A surface built mainly from β-strands poses a mixed chemical problem when nonpolar side chains lie among charged and polar ones. A binder has to cover the nonpolar groups while providing partners for any polar groups it takes out of water. The site considered here, on a TOBE domain-containing protein from Thalassospira, was of this kind, and the binder was a 122-residue nanobody. All structures and binding outcomes below were computed, and none was measured.

Target sequence: MNIFELEGDFVSLRDRLQLPADAQYCGIRPDSFDIIPEGNGILLVTVQLVEYLGNACLIHAKIEGHDRIIIEQPVDTQLKTGSTISLSVNSAQINVFAKDGSRIS

Starting nanobody: QVQLQESGGGLVQAGGSLRLSCAVSGSISGILFLDWYRQAPGKQRELVASLSIGGITDYADSVKGRFTITRDNAKNTVYLQMNSLKPEDTAVYYCHAYQRISYAYYEYADYWGQGTQVTVSS

Modelled complex:
Amino acid sequence: MNIFELEGDFVSLRDRLQLPADAQYCGIRPDSFDIIPEGNGILLVTVQLVEYLGNACLIHAKIEGHDRIIIEQPVDTQLKTGSTISLSVNSAQINVFAKDGSRIS
Amino acid sequence: QVQLQESGGGLVQAGGSLRLSCAVSGSISGILFLDWYRQAPGKQRELVASLSIGGITDYADSVKGRFTITRDNAKNTVYLQMNSLKPEDTAVYYCHAYQRISYAYYEYADYWGQGTQVTVSS
Repeated sequence: MNIFELEGDFVSLRDRLQLPADAQYCGIRPDSFDIIPEGNGILLVTVQLVEYLGNACLIHAKIEGHDRIIIEQPVDTQLKTGSTISLSVNSAQINVFAKDGSRIS
Repeated sequence: QVQLQESGGGLVQAGGSLRLSCAVSGSISGILFLDWYRQAPGKQRELVASLSIGGITDYADSVKGRFTITRDNAKNTVYLQMNSLKPEDTAVYYCHAYQRISYAYYEYADYWGQGTQVTVSS
């Protein structure tokens, strides 16, 4: 699960994802992301490596100010290393945590 | 198990150059990334340079054009060539390996070297 601390470079995610005001962390599973047209997502990432695992592919991507994240997509997904992709996620698929690490939703 | 051993750190004047080396040994199959990280006092560790299994390199914006990551497969050694060094580059530099453990799941391991100190004087 990809974990984002909602401060610094990611503080705006709280509003953009309509998270509770006391949210301090959010977790997004690799399979919860959708790739959408550039400019319309919550995150902009650069593809560093695509791993093919038989029935899916794992995209290892760079995001500024964060460790590499993992996005899982169908095996027939065609992405080039070095390309920039825009990501969205349904807010219902986001795991939300308070400052003390307790789960909010 | 992957073992990482850094060398080549030291004291250098601003504008100078250093080359860091990282010897990679052990069970190296499945390494997806070989990276250099750095950590300055009071700061979080940051990714400086990355080399993927496919040979693709990437760099932090702060070091682009000055630092180059390379690999010598015959020696199982990763290098960081650091040119035009600035006092802001002062940090402990860590070699890092990211390895897939299982084909079936998101099971990966991180391996870290002990670090090598780089000090850039003005």

Residues are numbered sequentially along each chain, without an antibody numbering scheme. In the starting model, the nanobody's three binding loops (CDR1, CDR2 and CDR3) lay against strands carrying the target's Q48, L49, E51, L58, H60, K62, R68 and I70. Each variant made one substitution in the baseline, the best design up to that point, and was compared with it.

## Variant 1: Y103I

Y103I, in CDR3, left predicted binding essentially unchanged. The tyrosine had only grazed target L53, and the isoleucine made no lasting contact with the target. With so little interaction to lose, the ring and its hydroxyl appeared dispensable. The starting design remained the baseline.

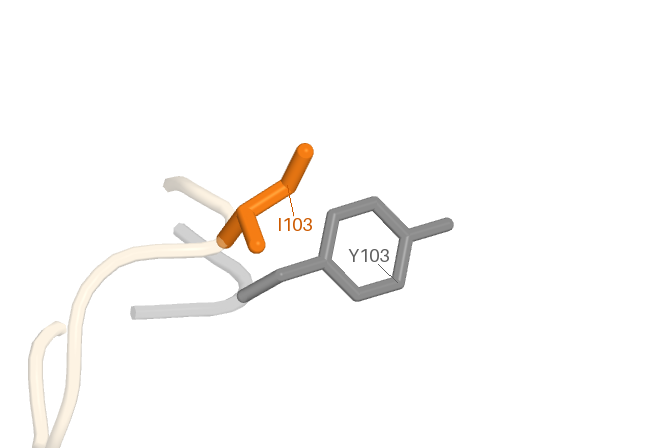
Y103I, with no target residue near enough to be drawn; in the close-ups, the old side chain is gray, the new one orange and target residues blue. These views use one predicted model apiece and draw its polar contacts as dashes; only those that persist from model to model count as bonds in the text.

## Variant 2: Y98F

With Y98F in CDR3, predicted binding was stronger. The tyrosine had lightly touched target H60, R68 and I70, and the phenylalanine stayed in light contact with H60 and R68. No new interaction explained the gain. One possibility is that the hydroxyl had been partly shielded from water without a good partner, a cost that phenylalanine would avoid. Y98F entered the baseline.

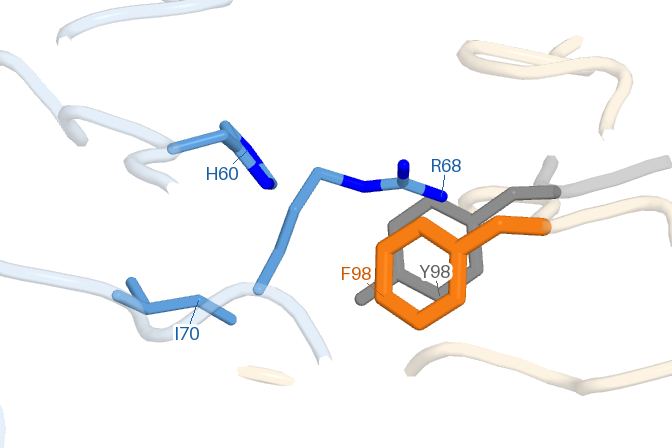
Y98F beside target H60, R68 and I70.

## Variant 3: D35E

The CDR1 substitution D35E performed about as well as the baseline in silico. Glutamate carries the same charge as aspartate on a longer side chain, and it preserved the salt bridge to target R68. Elsewhere, nanobody Y37 lost a hydrogen bond to target D67. The charge pair seemed to accommodate the extra length without profiting from it, and D35 was retained.

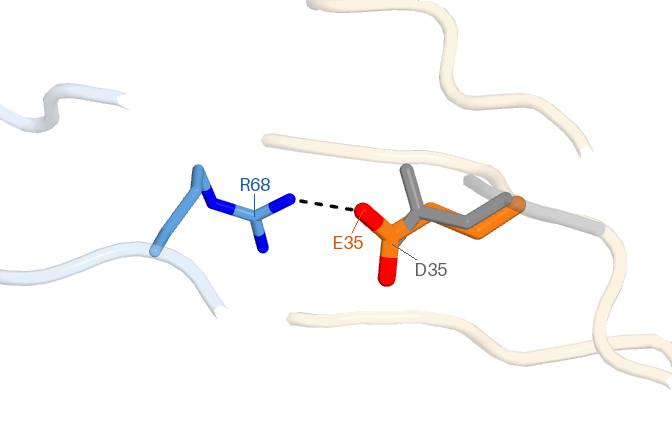
D35E with target R68.

## Variant 4: Y105N

Y105N, in CDR3, made predicted binding much weaker. The tyrosine had rested against target E72, whereas the asparagine variant could not be placed reliably on the target. A small amide offers far less surface than an aromatic ring, which may also have supported the loop's shape. The one contact did not by itself explain so large an effect. Y105 stayed.

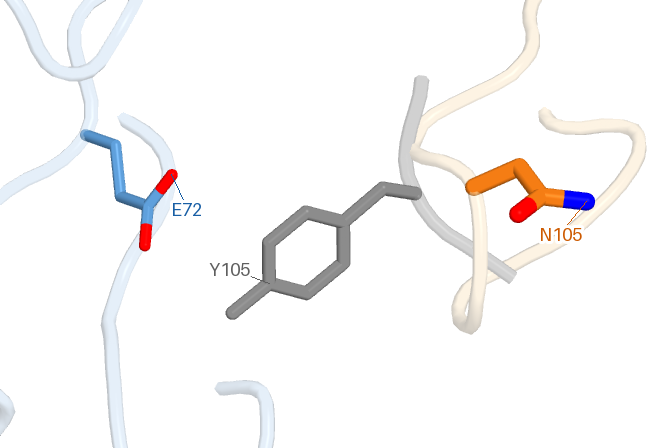
Y105N with target E72.

## Variant 5: L32Y

The variant carrying L32Y in CDR1 was far inferior by the score. Leucine had fitted against target L49 and E51, and with tyrosine the modelled binding arrangement became uncertain. A longer, rigid ring with a polar tip may have been too much for a space that suited a compact aliphatic group. The baseline kept L32.

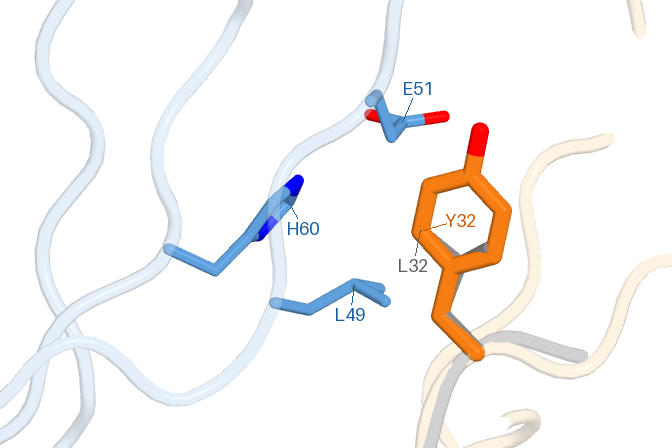
L32Y laid onto the earlier design's pose, with target L49, E51 and H60.

## Variant 6: Y108H

Predicted binding was about the same after Y108H in CDR3. Histidine preserved the tyrosine's hydrogen bond to target E51 but gave up its packing against target H60 and I70. Nanobody S50 also lost its hydrogen bond to target R68, and nanobody R100 its contact with target L53. That these losses cost so little suggested that the bond to E51 might be the more useful part of this residue's role. Y108 was retained.

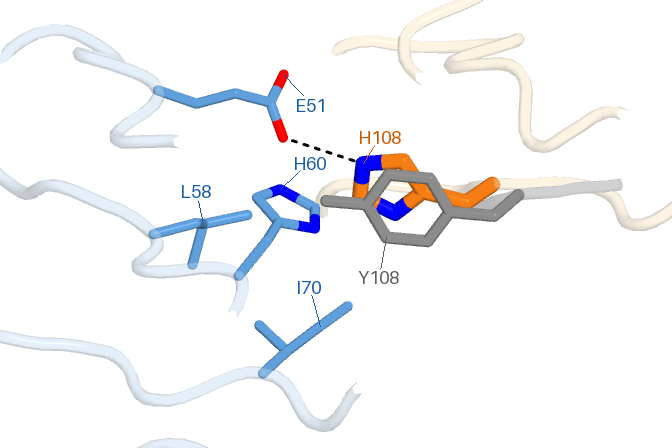
Y108H among target E51, L58, H60 and I70.

## Variant 7: S52N

S52N, in CDR2, outperformed the baseline in silico by a wide margin. Serine had made only slight contact with target Q48, while asparagine formed a hydrogen bond to that residue's backbone. Nearby, nanobody S50 switched its hydrogen bond from target R68 to Q48.

Asparagine reaches farther than serine, and backbone groups are relatively fixed partners that can position a loop precisely. The gain plausibly came from this new anchor and the rearranged bonding around it. S52N joined Y98F in the baseline.

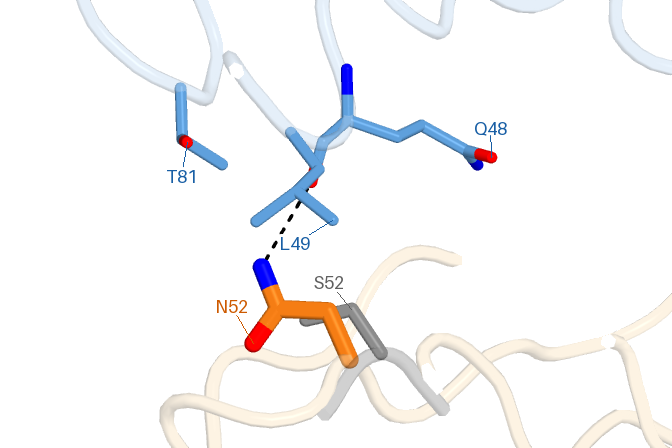
S52N with target Q48, L49 and T81.

## Variant 8: Y106R

The CDR3 variant Y106R was predicted to bind more weakly. Tyrosine had lain against target L58. Arginine kept that contact, reached target L53 and formed a salt bridge with target E72. However, nanobody S50 lost its hydrogen bond to target Q48, and framework residue D61 lost both a backbone hydrogen bond to target E64 and its proximity to that like charge. An exposed salt bridge often yields little, and this one may not have repaid the disturbance elsewhere. Y106 stayed.

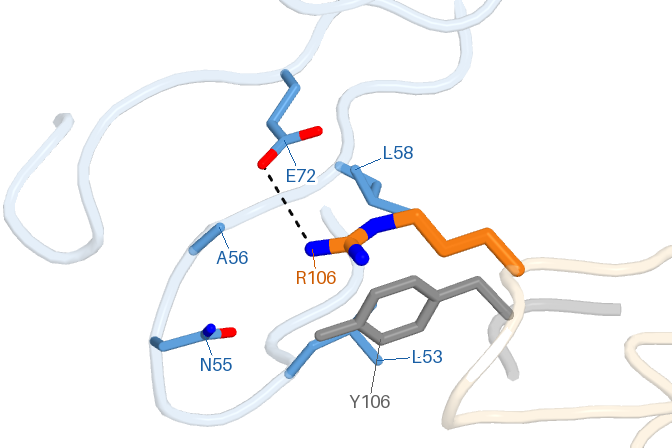
Y106R with target L53, N55, A56, L58 and E72.

## Variant 9: Y103I

Y103I was tested again, now alongside Y98F and S52N, and was level with the baseline by the score. This time the tyrosine had no persistent contact and the isoleucine brushed target L53. In the framework, Y37 came against target D67, and L47 formed a backbone-to-backbone hydrogen bond with target H66. Position 103 appeared peripheral in both backgrounds, and the substitution was not adopted.

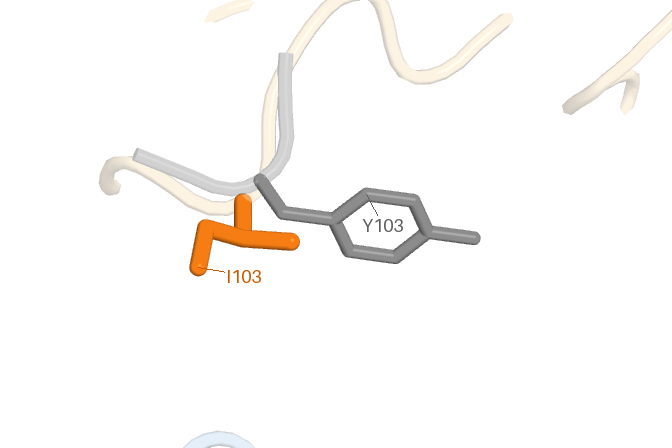
Y103I, with no target residue close enough to be shown.

## Variant 10: D35P

Predicted binding was sharply reduced by D35P in CDR1. The aspartate had formed a salt bridge with target R68, and the proline variant had no dependable docked arrangement. Since glutamate had been tolerated, losing the negative charge was a likely cause. Proline also constrains the backbone and lacks an amide hydrogen, so local distortion could have contributed. D35 was kept.

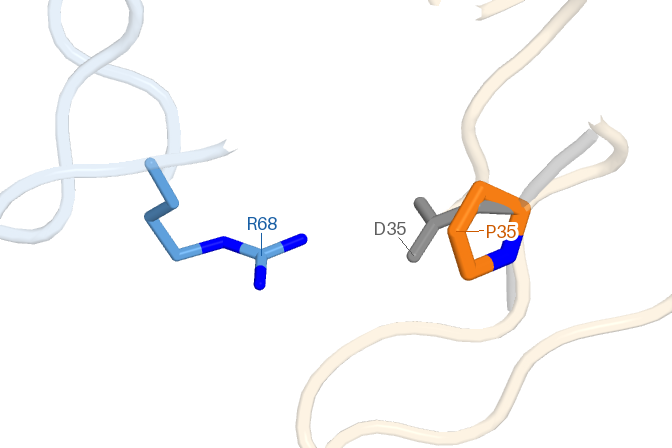
D35P with target R68.

## Variant 11: G54N

G54N, in CDR2, had no appreciable effect on predicted binding. Glycine had made no sustained contact, and asparagine just reached target L49. There seemed to be room for a side chain here, but an amide has little to offer a leucine, whose side chain cannot form hydrogen bonds. The baseline was unchanged.

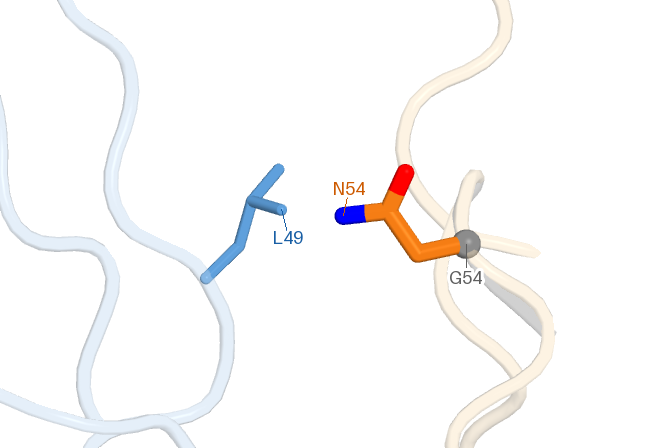
G54N near target L49.

## Variant 12: S50Y

S50Y, in CDR2, underperformed severely in silico. The serine had formed a hydrogen bond to target Q48, and the tyrosine variant could not be docked with confidence. Both residues have a hydroxyl, but tyrosine holds it at the far end of a large ring. It probably overshot the partner and crowded the interface. S50 remained.

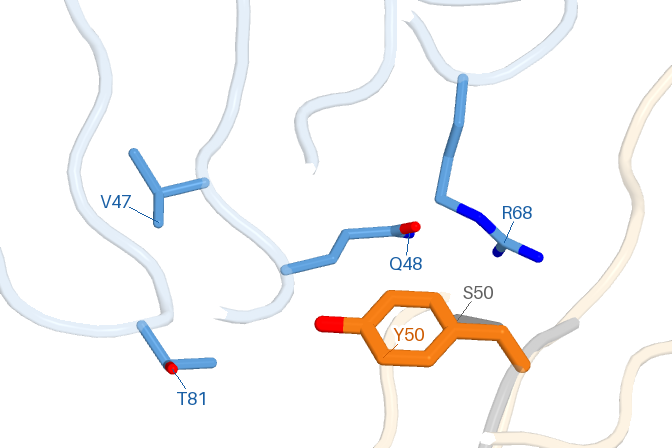
S50Y laid onto the earlier design's pose, with target V47, Q48, R68 and T81.

## Variant 13: D58T

With D58T in CDR2, predicted binding was weaker. Threonine maintained the hydrogen bond to target Q48 but lost the aspartate's salt bridge and packing with target K62. The adjacent nanobody Y59 lost its backbone hydrogen bond to K62, nanobody S50 moved from Q48 back to target R68, and nanobody Y105 gained contact with target L53. A neutral hydroxyl apparently covered only part of the role of a carboxylate that had linked Q48 and K62. D58 was retained.

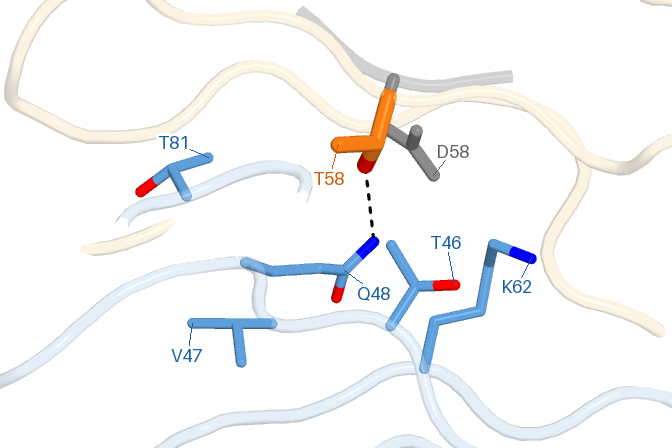
D58T with target T46, V47, Q48, K62 and T81.

## Variant 14: F33E

The CDR1 variant F33E was predicted to bind far more weakly. Phenylalanine had nestled among target Q48, L49, H60 and R68, and with glutamate no reliable complex emerged. Although R68 offered an opposite charge, it already had a partner in nanobody D35. The substitution probably sacrificed a broad packing surface while placing a carboxylate where it would be costly to remove from water. F33 stayed.

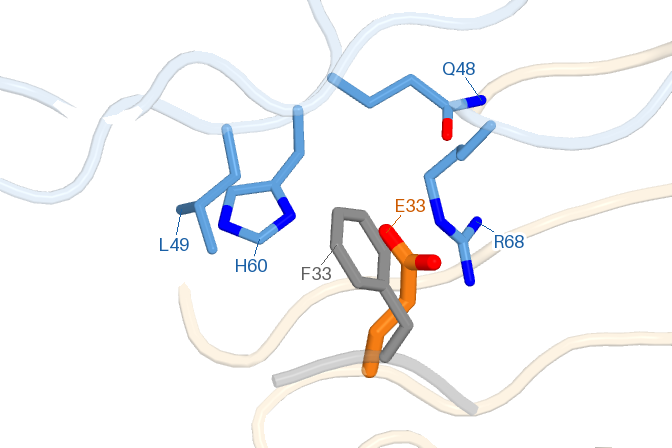
F33E laid onto the earlier design's pose, with target Q48, L49, H60 and R68.

## Variant 15: R100Y

R100Y, in CDR3, greatly reduced predicted binding. Arginine had lain along target E51 and formed a salt bridge with it, whereas tyrosine held no consistent contact with the target. The ring supplied bulk, but it lacked the positive charge and flexible reach that presumably let arginine engage the glutamate. The baseline kept R100.

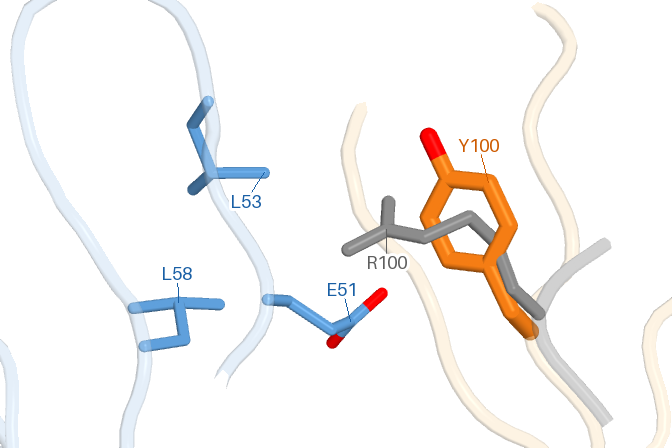
R100Y with target E51, L53 and L58.

## Variant 16: F98L

By the score, F98L in CDR3 was equivalent to the baseline. The phenylalanine, which in this baseline sat against target H60, gave way to a leucine that touched it only lightly. The framework contacts of Y37 with target D67 and L47 with target H66 appeared again. Leucine and phenylalanine both lack a hydroxyl, so the result fitted a preference for a nonpolar side chain that need not be aromatic. F98 was retained.

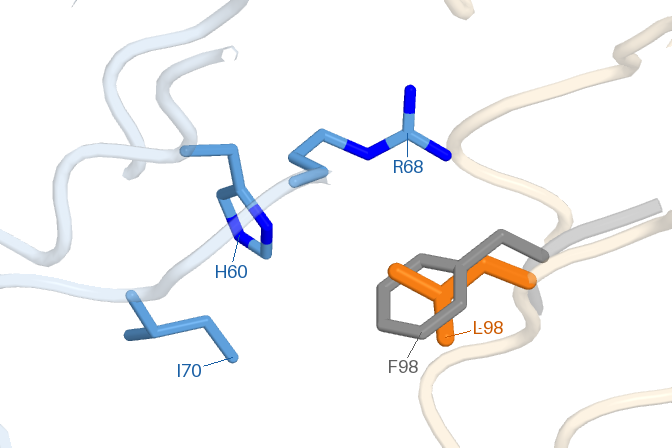
F98L beside target H60, R68 and I70.

## Variant 17: F33I

F33I, in CDR1, was markedly inferior by the score. Isoleucine still met target R68 but lost the ring's contacts with target Q48, L49 and H60. The effect spread to CDR2, where D58 lost its hydrogen bond to Q48 and its packing against target K62, and Y59 lost its backbone bond to K62, although S50 gained a bond to R68. Taken with F33E, this suggested that hydrophobicity alone was insufficient and that the broad, flat ring helped seat the neighboring loop. F33 was kept.

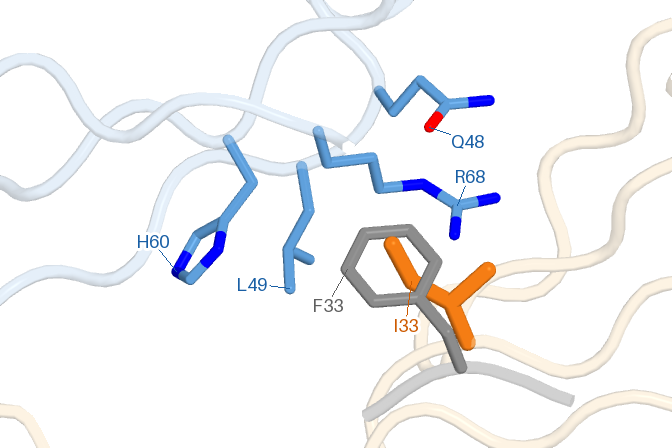
F33I among target Q48, L49, H60 and R68.

## Variant 18: R100Q

The CDR3 substitution R100Q underperformed in silico. Glutamine formed a hydrogen bond to target E51 in place of arginine's salt bridge and packing, and nanobody L32 also lost contact with E51. The penalty was smaller than with tyrosine, consistent with a flexible neutral donor recovering part of what the positive side chain provided. R100 stayed.

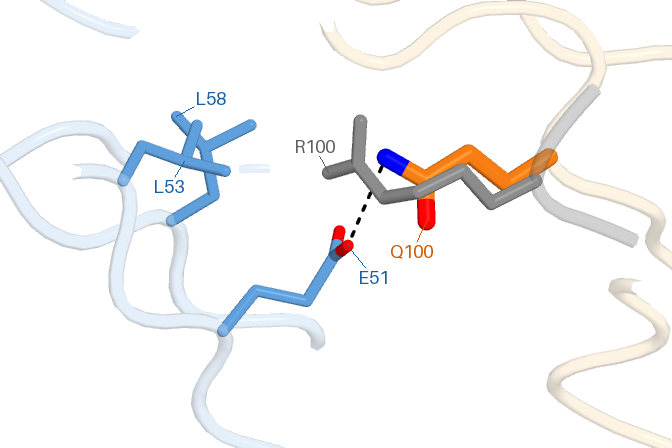
R100Q with target E51, L53 and L58.

## Variant 19: L32I

Predicted binding was practically unchanged by L32I in CDR1. Isoleucine kept the contact with target L49 but not that with target E51, while framework Y37 and L47 again engaged target D67 and H66, respectively. Set against L32Y, this pointed to a position that accepted a change in branching more readily than a large polar ring. The substitution was not carried forward.

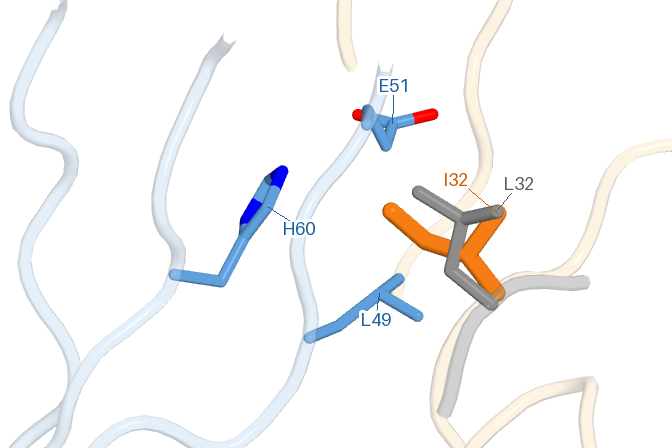
L32I with target L49, E51 and H60.

## The resulting design

The best design overall carried Y98F and S52N. It was predicted to bind far more tightly than the starting nanobody, although its interface was modelled with only moderate confidence.

Final nanobody: QVQLQESGGGLVQAGGSLRLSCAVSGSISGILFLDWYRQAPGKQRELVASLNIGGITDYADSVKGRFTITRDNAKNTVYLQMNSLKPEDTAVYYCHAFQRISYAYYEYADYWGQGTQVTVSS

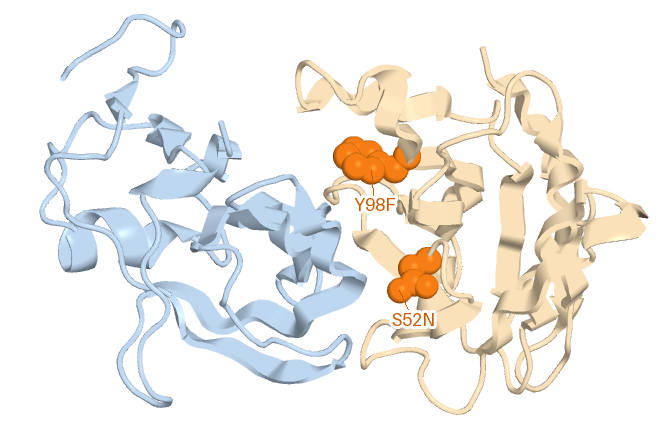
The whole final complex, with the target pale blue, the nanobody pale orange and the side chains that differ from the start shown as orange spheres.

Against this target, the predictions favored a compact packing center flanked by well-placed polar partners. The center called for phenylalanine at nanobody position 33, spanning target Q48, L49, H60 and R68, with leucine or isoleucine at 32 against target L49. Position 98, beside target H60, was best served by a nonpolar side chain, either phenylalanine or leucine.

Around that center, the models favored asparagine at 52 to reach the backbone of target Q48, and a small serine at 50 to bond to the same residue. They also favored matched charges: aspartate or glutamate at 35 for target R68, aspartate at 58 for target K62, and arginine at 100 for target E51. Either tyrosine or histidine at 108 could supply a further hydrogen bond to E51. Tyrosine was preferred to the alternative tested at each of 105 and 106, while 54 and 103 were indifferent to the changes tried.

The predictions argued against large rings at 32 and 50, replacing the ring at 33 with an acidic or aliphatic group, proline at 35, and neutralizing the charges at 58 and 100. They also cautioned against valuing a new salt bridge in isolation, since the one formed at 106 came with losses elsewhere and weaker predicted binding.